Designing a minibinder against an antibiotic biosynthesis monooxygenase

The target is an antibiotic biosynthesis monooxygenase, or possibly one domain of it. The site combines a strand, a neighbouring helical surface and the loop between them. The binder has 74 residues.

Target sequence: MIVRSWRGVITAARALEYLDYLLETAVKDYLAVVGNRGVQICQRTFGDKTEFLVLSFWESYDAIRAFAGDDCERAVYYSKDAEFLLEREEKVLHYVVEFELL

Starting binder: QNANKVKIAVKEGKLIFLQLEFPTDGKDIEALKAVYEELKELLKEARKNGVKDAVKVVRRLMKIIKDLIKKASQ

The two are predicted to dock like this:
Amino acid sequence: MIVRSWRGVITAARALEYLDYLLETAVKDYLAVVGNRGVQICQRTFGDKTEFLVLSFWESYDAIRAFAGDDCERAVYYSKDAEFLLEREEKVLHYVVEFELL
Amino acid sequence: QNANKVKIAVKEGKLIFLQLEFPTDGKDIEALKAVYEELKELLKEARKNGVKDAVKVVRRLMKIIKDLIKKASQ
């Protein structure tokens, strides 16, 4: 199982609004892909900023490429992300899950 | 087998964690229905406790899952 990690920083006052946008865009698209196993969305707030960490879970790199395209290390952005994000990462990291206890 | 498919954590009235676990792709209707029923229970709890952020998020997820169930039924 492979974890795709994405990180973004927004103004804290807009955290719920952006979470709703993430659900309608990225999460909706994840759930529609054969081989997606789920998603975790974590957030932490520091001062007037909120950092989102979005961890998506995948059976294979083929499944990730079905979402992100052939260059799957590129971050996938939606049309309104630029209105929310204070920081945007061009690349994302992938991790192989070696052990899981939930 | 015994884990919840949906987990939400709220701290000081704010949603701080959301987990959605899918055992298969978005075409397993029985799995989708199970997730939807969990979301219905979470919605009731969020409303009872007055957690507005959780209510909004759970309603959005319910709409997404309902659309997936409809699509998988075609």

The binder's second strand pairs with the target's strand from Arg37 to Gln43, while its second helix lies against the target's helical stretch from Leu16 to Leu31. All structures and effects on binding here are computed, not measured. Each mutant is built on and compared with the template, meaning the best design so far.

Q: What happens when the starting binder receives F22Y and L61P?

A: The result is a large predicted loss, and the template stays. Binder Phe22 had rested against target Leu31 and Arg37, and binder Leu61 against target Leu23, but the mutant cannot be placed reliably on the target. Proline may disrupt the binder's second helix, though the edits cannot be judged separately.

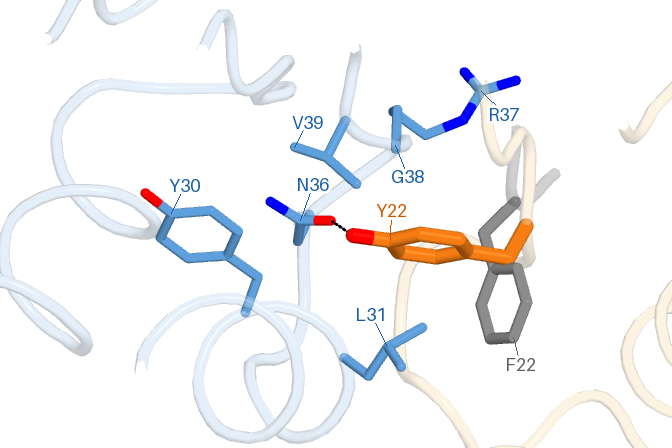
F22Y is shown near target Leu31 and Arg37, with the old side chain gray, the new one orange and target residues blue. Only one of the repeated predictions is pictured each time, with dashes for its possible hydrogen bonds; the description keeps to bonds found in a majority of the models.

Q: How does P23E, in the loop after the binder's second strand, fare?

A: It gives a predicted gain and becomes the template. Binder Glu23 keeps proline's backbone hydrogen bond to target Arg37. Nearby, binder Asp25 shifts from target Val34 to Glu59, and binder Lys27 now touches target Leu31 and hydrogen-bonds to the Val33 backbone. Removing the rigid proline probably lets the loop settle differently.

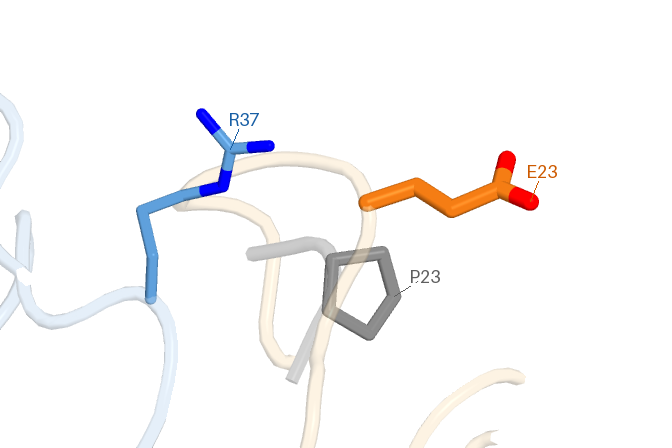
P23E is shown with target Arg37.

Q: What comes of combining Q19S in the strand with D25P in the loop?

A: A predicted gain follows, and both edits are carried forward. Binder Ser19 retains glutamine's contact and hydrogen bond with target Gln40. Binder Asp25 had sat near the like-charged target Glu59, whereas Pro25 touches target Gly35, Arg37 and Glu59 and forms a backbone hydrogen bond with Gly35. Relief of repulsion is plausible, but neither edit is tested alone.

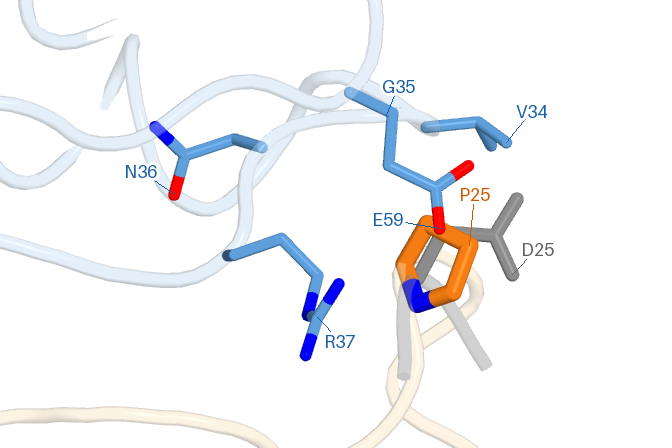
D25P is shown with target Gly35, Arg37 and Glu59.

Q: What does E21L do in the binder's strand?

A: This mutant becomes the template with a predicted gain. Binder Glu21 only grazed target Arg37 and Gln40, while Leu21 nestles against target Gly38, Gln40 and Phe57. A nonpolar side chain probably suits that aromatic neighbour better than a charge does. In the binder's loop, Pro25 lets go of target Gly35 and Arg37, while Gly26 and Lys27 gain hydrogen bonds to target Glu59 and the Val34 backbone, respectively.

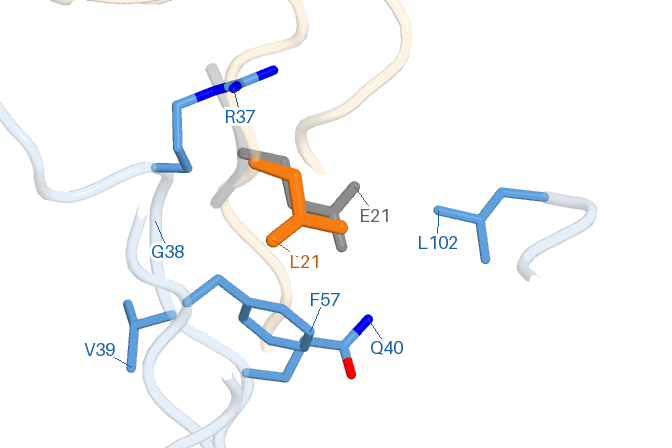
E21L is shown with target Gly38, Gln40 and Phe57.

Q: And L21F together with D53E?

A: Predicted binding is essentially unchanged, so the template stays. Binder Phe21 keeps leucine's contact with target Phe57 but trades Gly38 and Gln40 for Met1 and Arg37. In the binder's helix, Glu53 touches target Leu16 as aspartate did. Either nonpolar residue seems acceptable at position 21.

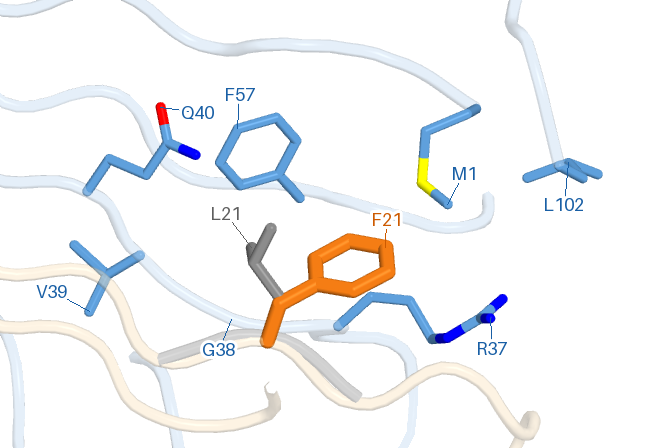
L21F is shown with target Met1, Arg37 and Phe57.

Q: How does the template respond to L18Y and K56A?

A: It suffers a large predicted loss, and both edits are dropped. Binder Tyr18 keeps leucine's contact and backbone pairing with target Ile41 and also reaches Leu23 and Val39. In the helix, binder Lys56 lay against target Leu16 and Asp20, but Ala56 only brushes Leu16. Binder Gly26 also loses its bond to target Glu59. Crowding by tyrosine, loss of lysine's reach and charge, or both could be responsible.

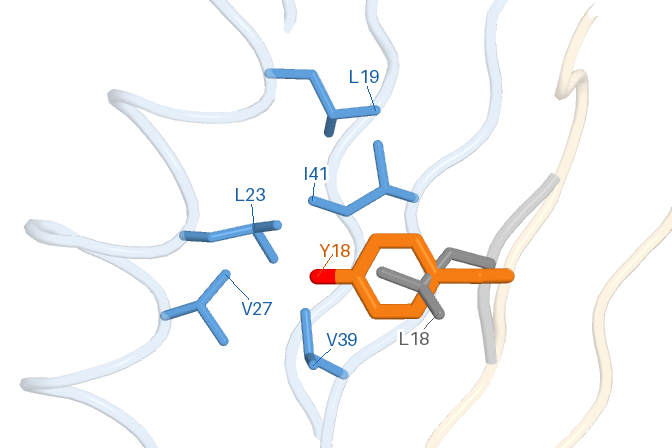
L18Y is shown with target Leu23, Val39 and Ile41.

Q: What follows from L18V with R60T?

A: The prediction holds level, and neither edit is kept. Binder Val18 preserves the backbone pairing with target Ile41 but loses leucine's side-chain contact. Binder Arg60, in the helix, formed salt bridges with target Asp20 and Glu24. Thr60 instead hydrogen-bonds to Asp20, touches Glu24 and stays against Leu23, so the salt bridges appear replaceable.

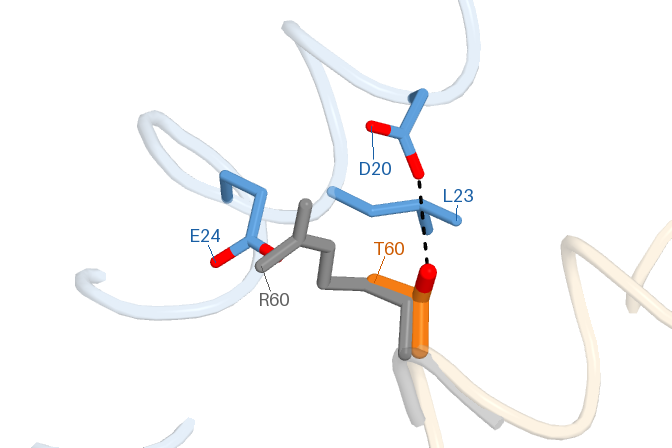
R60T is shown with target Asp20, Leu23 and Glu24.

Q: Where do the strand edits I16R and F22Y lead?

A: They lead to a large predicted loss and are discarded. Binder Arg16 keeps the backbone pairing with target Gln43 and adds a hydrogen bond to Thr45. Binder Tyr22 stays paired with target Arg37 and adds contacts with Leu31 and Gly38. However, binder Gly26 and Lys27 lose their hydrogen bonds to target Glu59, Val33 and Val34. Tyrosine's hydroxyl may displace the loop. Both mutants containing F22Y fare poorly, but each carries another edit.

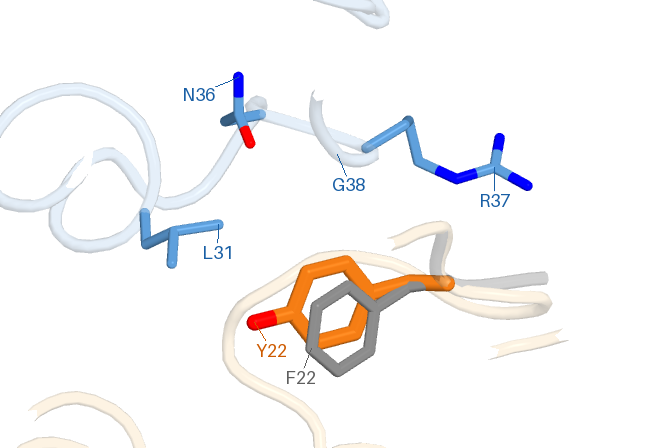
F22Y is shown with target Leu31, Arg37 and Gly38.

Q: What is the effect of E23A and I64L?

A: There is no appreciable predicted change, and the template stands. Binder Ala23 makes the same backbone hydrogen bond to target Arg37, suggesting that the earlier gain here did not depend on glutamate's charge. In the helix, binder Leu64 keeps isoleucine's contact with target Lys28 but loses Leu23.

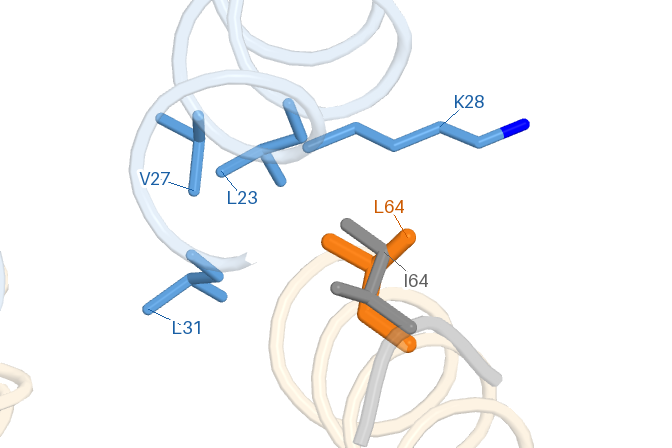
I64L is shown with target Leu23 and Lys28.

Q: What about D67E in the binder's second helix?

A: The edit is neutral in the prediction and is not retained. Binder Asp67 had no lasting contact with the target, while the longer Glu67 forms a salt bridge with target Lys28. Competition from water may leave such a pair with little net value.

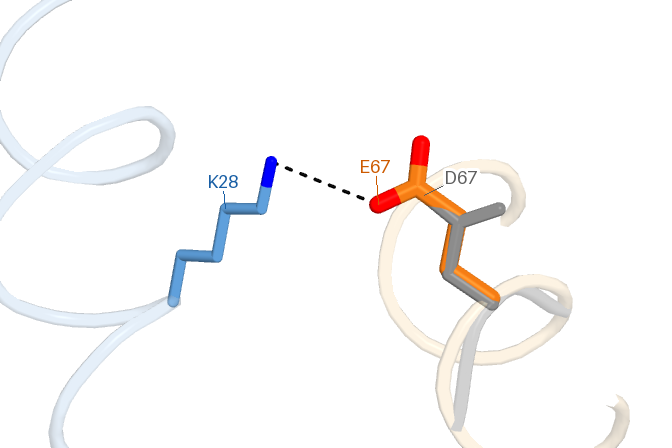
D67E is shown with target Lys28.

Q: How do E12D and L18V perform together?

A: Predicted binding stays about the same, as does the template. Binder loop position 12 has no persistent target contact with either acid. Binder Val18 again gives up side-chain contact with target Ile41 while keeping the backbone pairing.

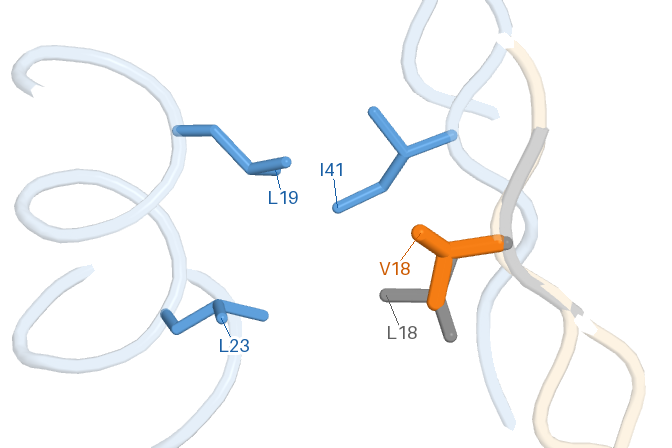
L18V is shown with target Leu19, Leu23 and Ile41.

Q: What does K27Y do in the binder's loop?

A: It causes a predicted loss and is set aside. Binder Lys27 touched target Leu31 and hydrogen-bonded to the backbone of Val33, Val34 and Asn36. Tyr27 still touches Leu31 but bonds only to that residue's backbone, and binder Gly26 loses its bond to target Glu59. Lysine's flexible, charged tip probably serves a cluster of backbone carbonyls better than a hydroxyl can.

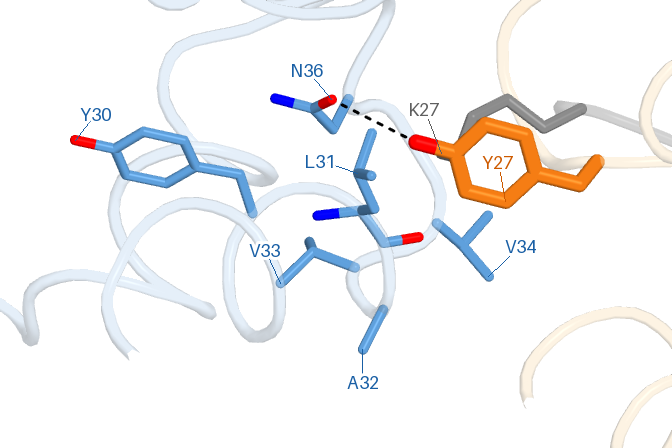
K27Y is shown with target Leu31, Val33, Val34 and Asn36.

Q: What results from L15V and L18V in the strand?

A: The pair brings a predicted gain and forms the new template. Binder Val15 and Val18 keep their backbone bonds to target Gln43 and Ile41, respectively, and both now touch target Leu19. Binder Val18 loses side-chain contact with target Ile41, and binder Leu61 with target Leu23. Valine favors strands and may allow a closer fit. Since earlier L18V mutants were neutral, L15V or the combination is the likely cause.

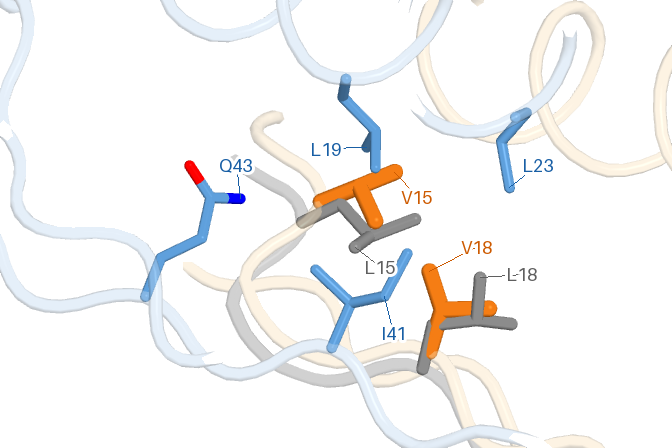
L15V and L18V are shown with target Leu19, Ile41 and Gln43.

Q: How does the loop edit G26N turn out?

A: It makes no real predicted difference and is left out. Binder Asn26 loses glycine's backbone hydrogen bond to target Glu59, while binder Pro25 regains its contact and backbone bond with target Gly35. These changes may offset each other.

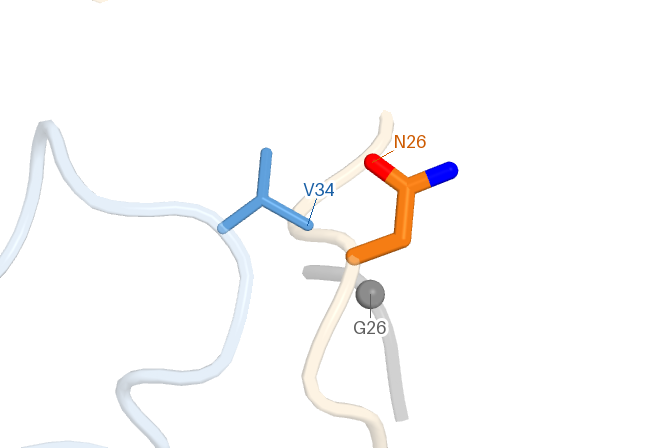
G26N is shown with target Val34.

Q: What does D53E do on its own?

A: The prediction hardly moves, so aspartate stays. Either acid at this position in the binder's helix rests against target Leu16, and the extra length finds no new partner.

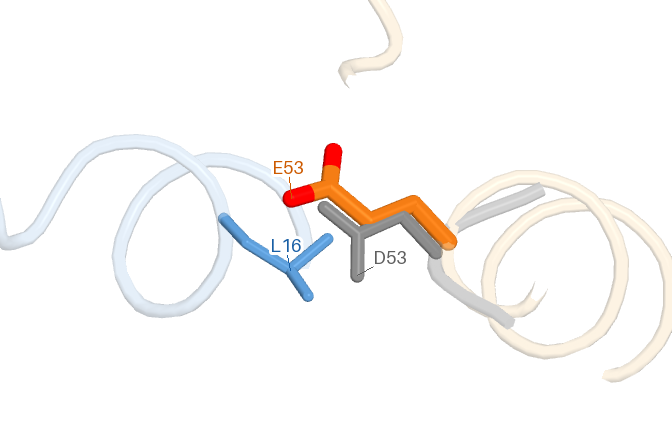
D53E is shown with target Leu16.

Q: And D53E paired with T24D?

A: Neither a predicted gain nor a loss emerges, and the template is kept. In the loop, binder Asp24 loses threonine's backbone hydrogen bond to target Arg37, while binder Pro25 picks up contact with target Gly35. Binder Glu53 again touches target Leu16.

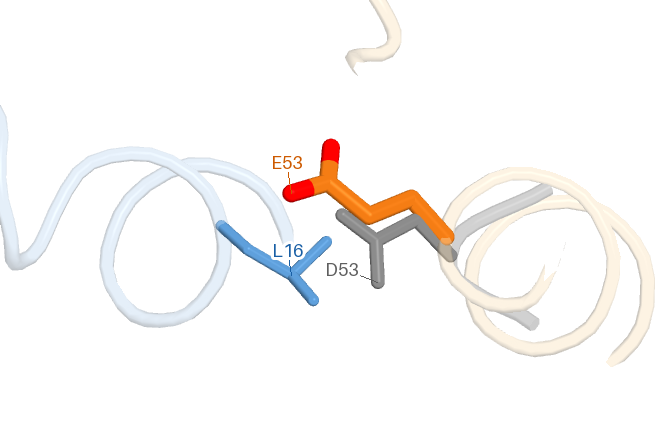
D53E is shown with target Leu16.

The best design overall carries L15V, L18V, Q19S, E21L, P23E and D25P. It shows a large predicted gain over the start, with a confidently modelled interface.

Final binder: QNANKVKIAVKEGKVIFVSLLFETPGKDIEALKAVYEELKELLKEARKNGVKDAVKVVRRLMKIIKDLIKKASQ

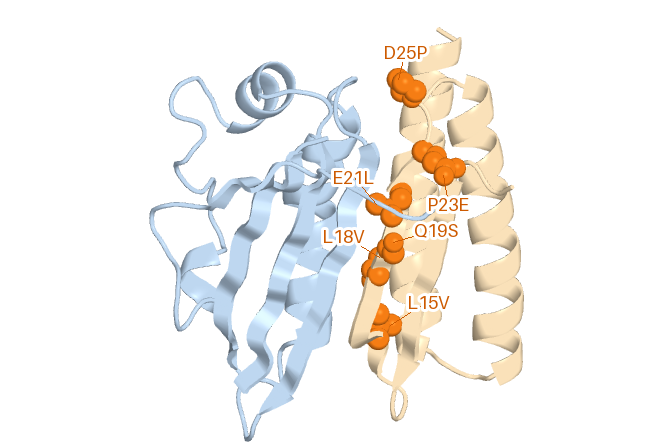
The final complex is shown with the target pale blue, the binder pale orange and side chains that differ from the start as orange spheres.

The predictions favor a binder whose strand pairs along the target's backbone, with binder positions 16, 18, 20 and 22 meeting target Gln43, Ile41, Val39 and Arg37. They favor valines at binder positions 15 and 18 against target Leu19, and a nonpolar residue at 21 against target Phe57. Binder Phe17 and Ser19 cover target Gln40.

In the binder's loop, the predictions favor lysine at 27 facing the backbone of target Val33, Val34 and Asn36, glutamate or alanine rather than proline at 23, and probably no acid at 25 beside target Glu59. On the binder's helix, nonpolar Val57, Ile64 and Leu68 cover target Leu19, Leu23 and Leu31, while Lys56 and Arg60 meet target Asp20. An added salt bridge to target Lys28 brings no predicted benefit.

The clearest binder edit to avoid is K27Y. The pairs F22Y with L61P, F22Y with I16R, and L18Y with K56A are strongly disfavored in the predictions, although no single edit among them can be blamed with certainty.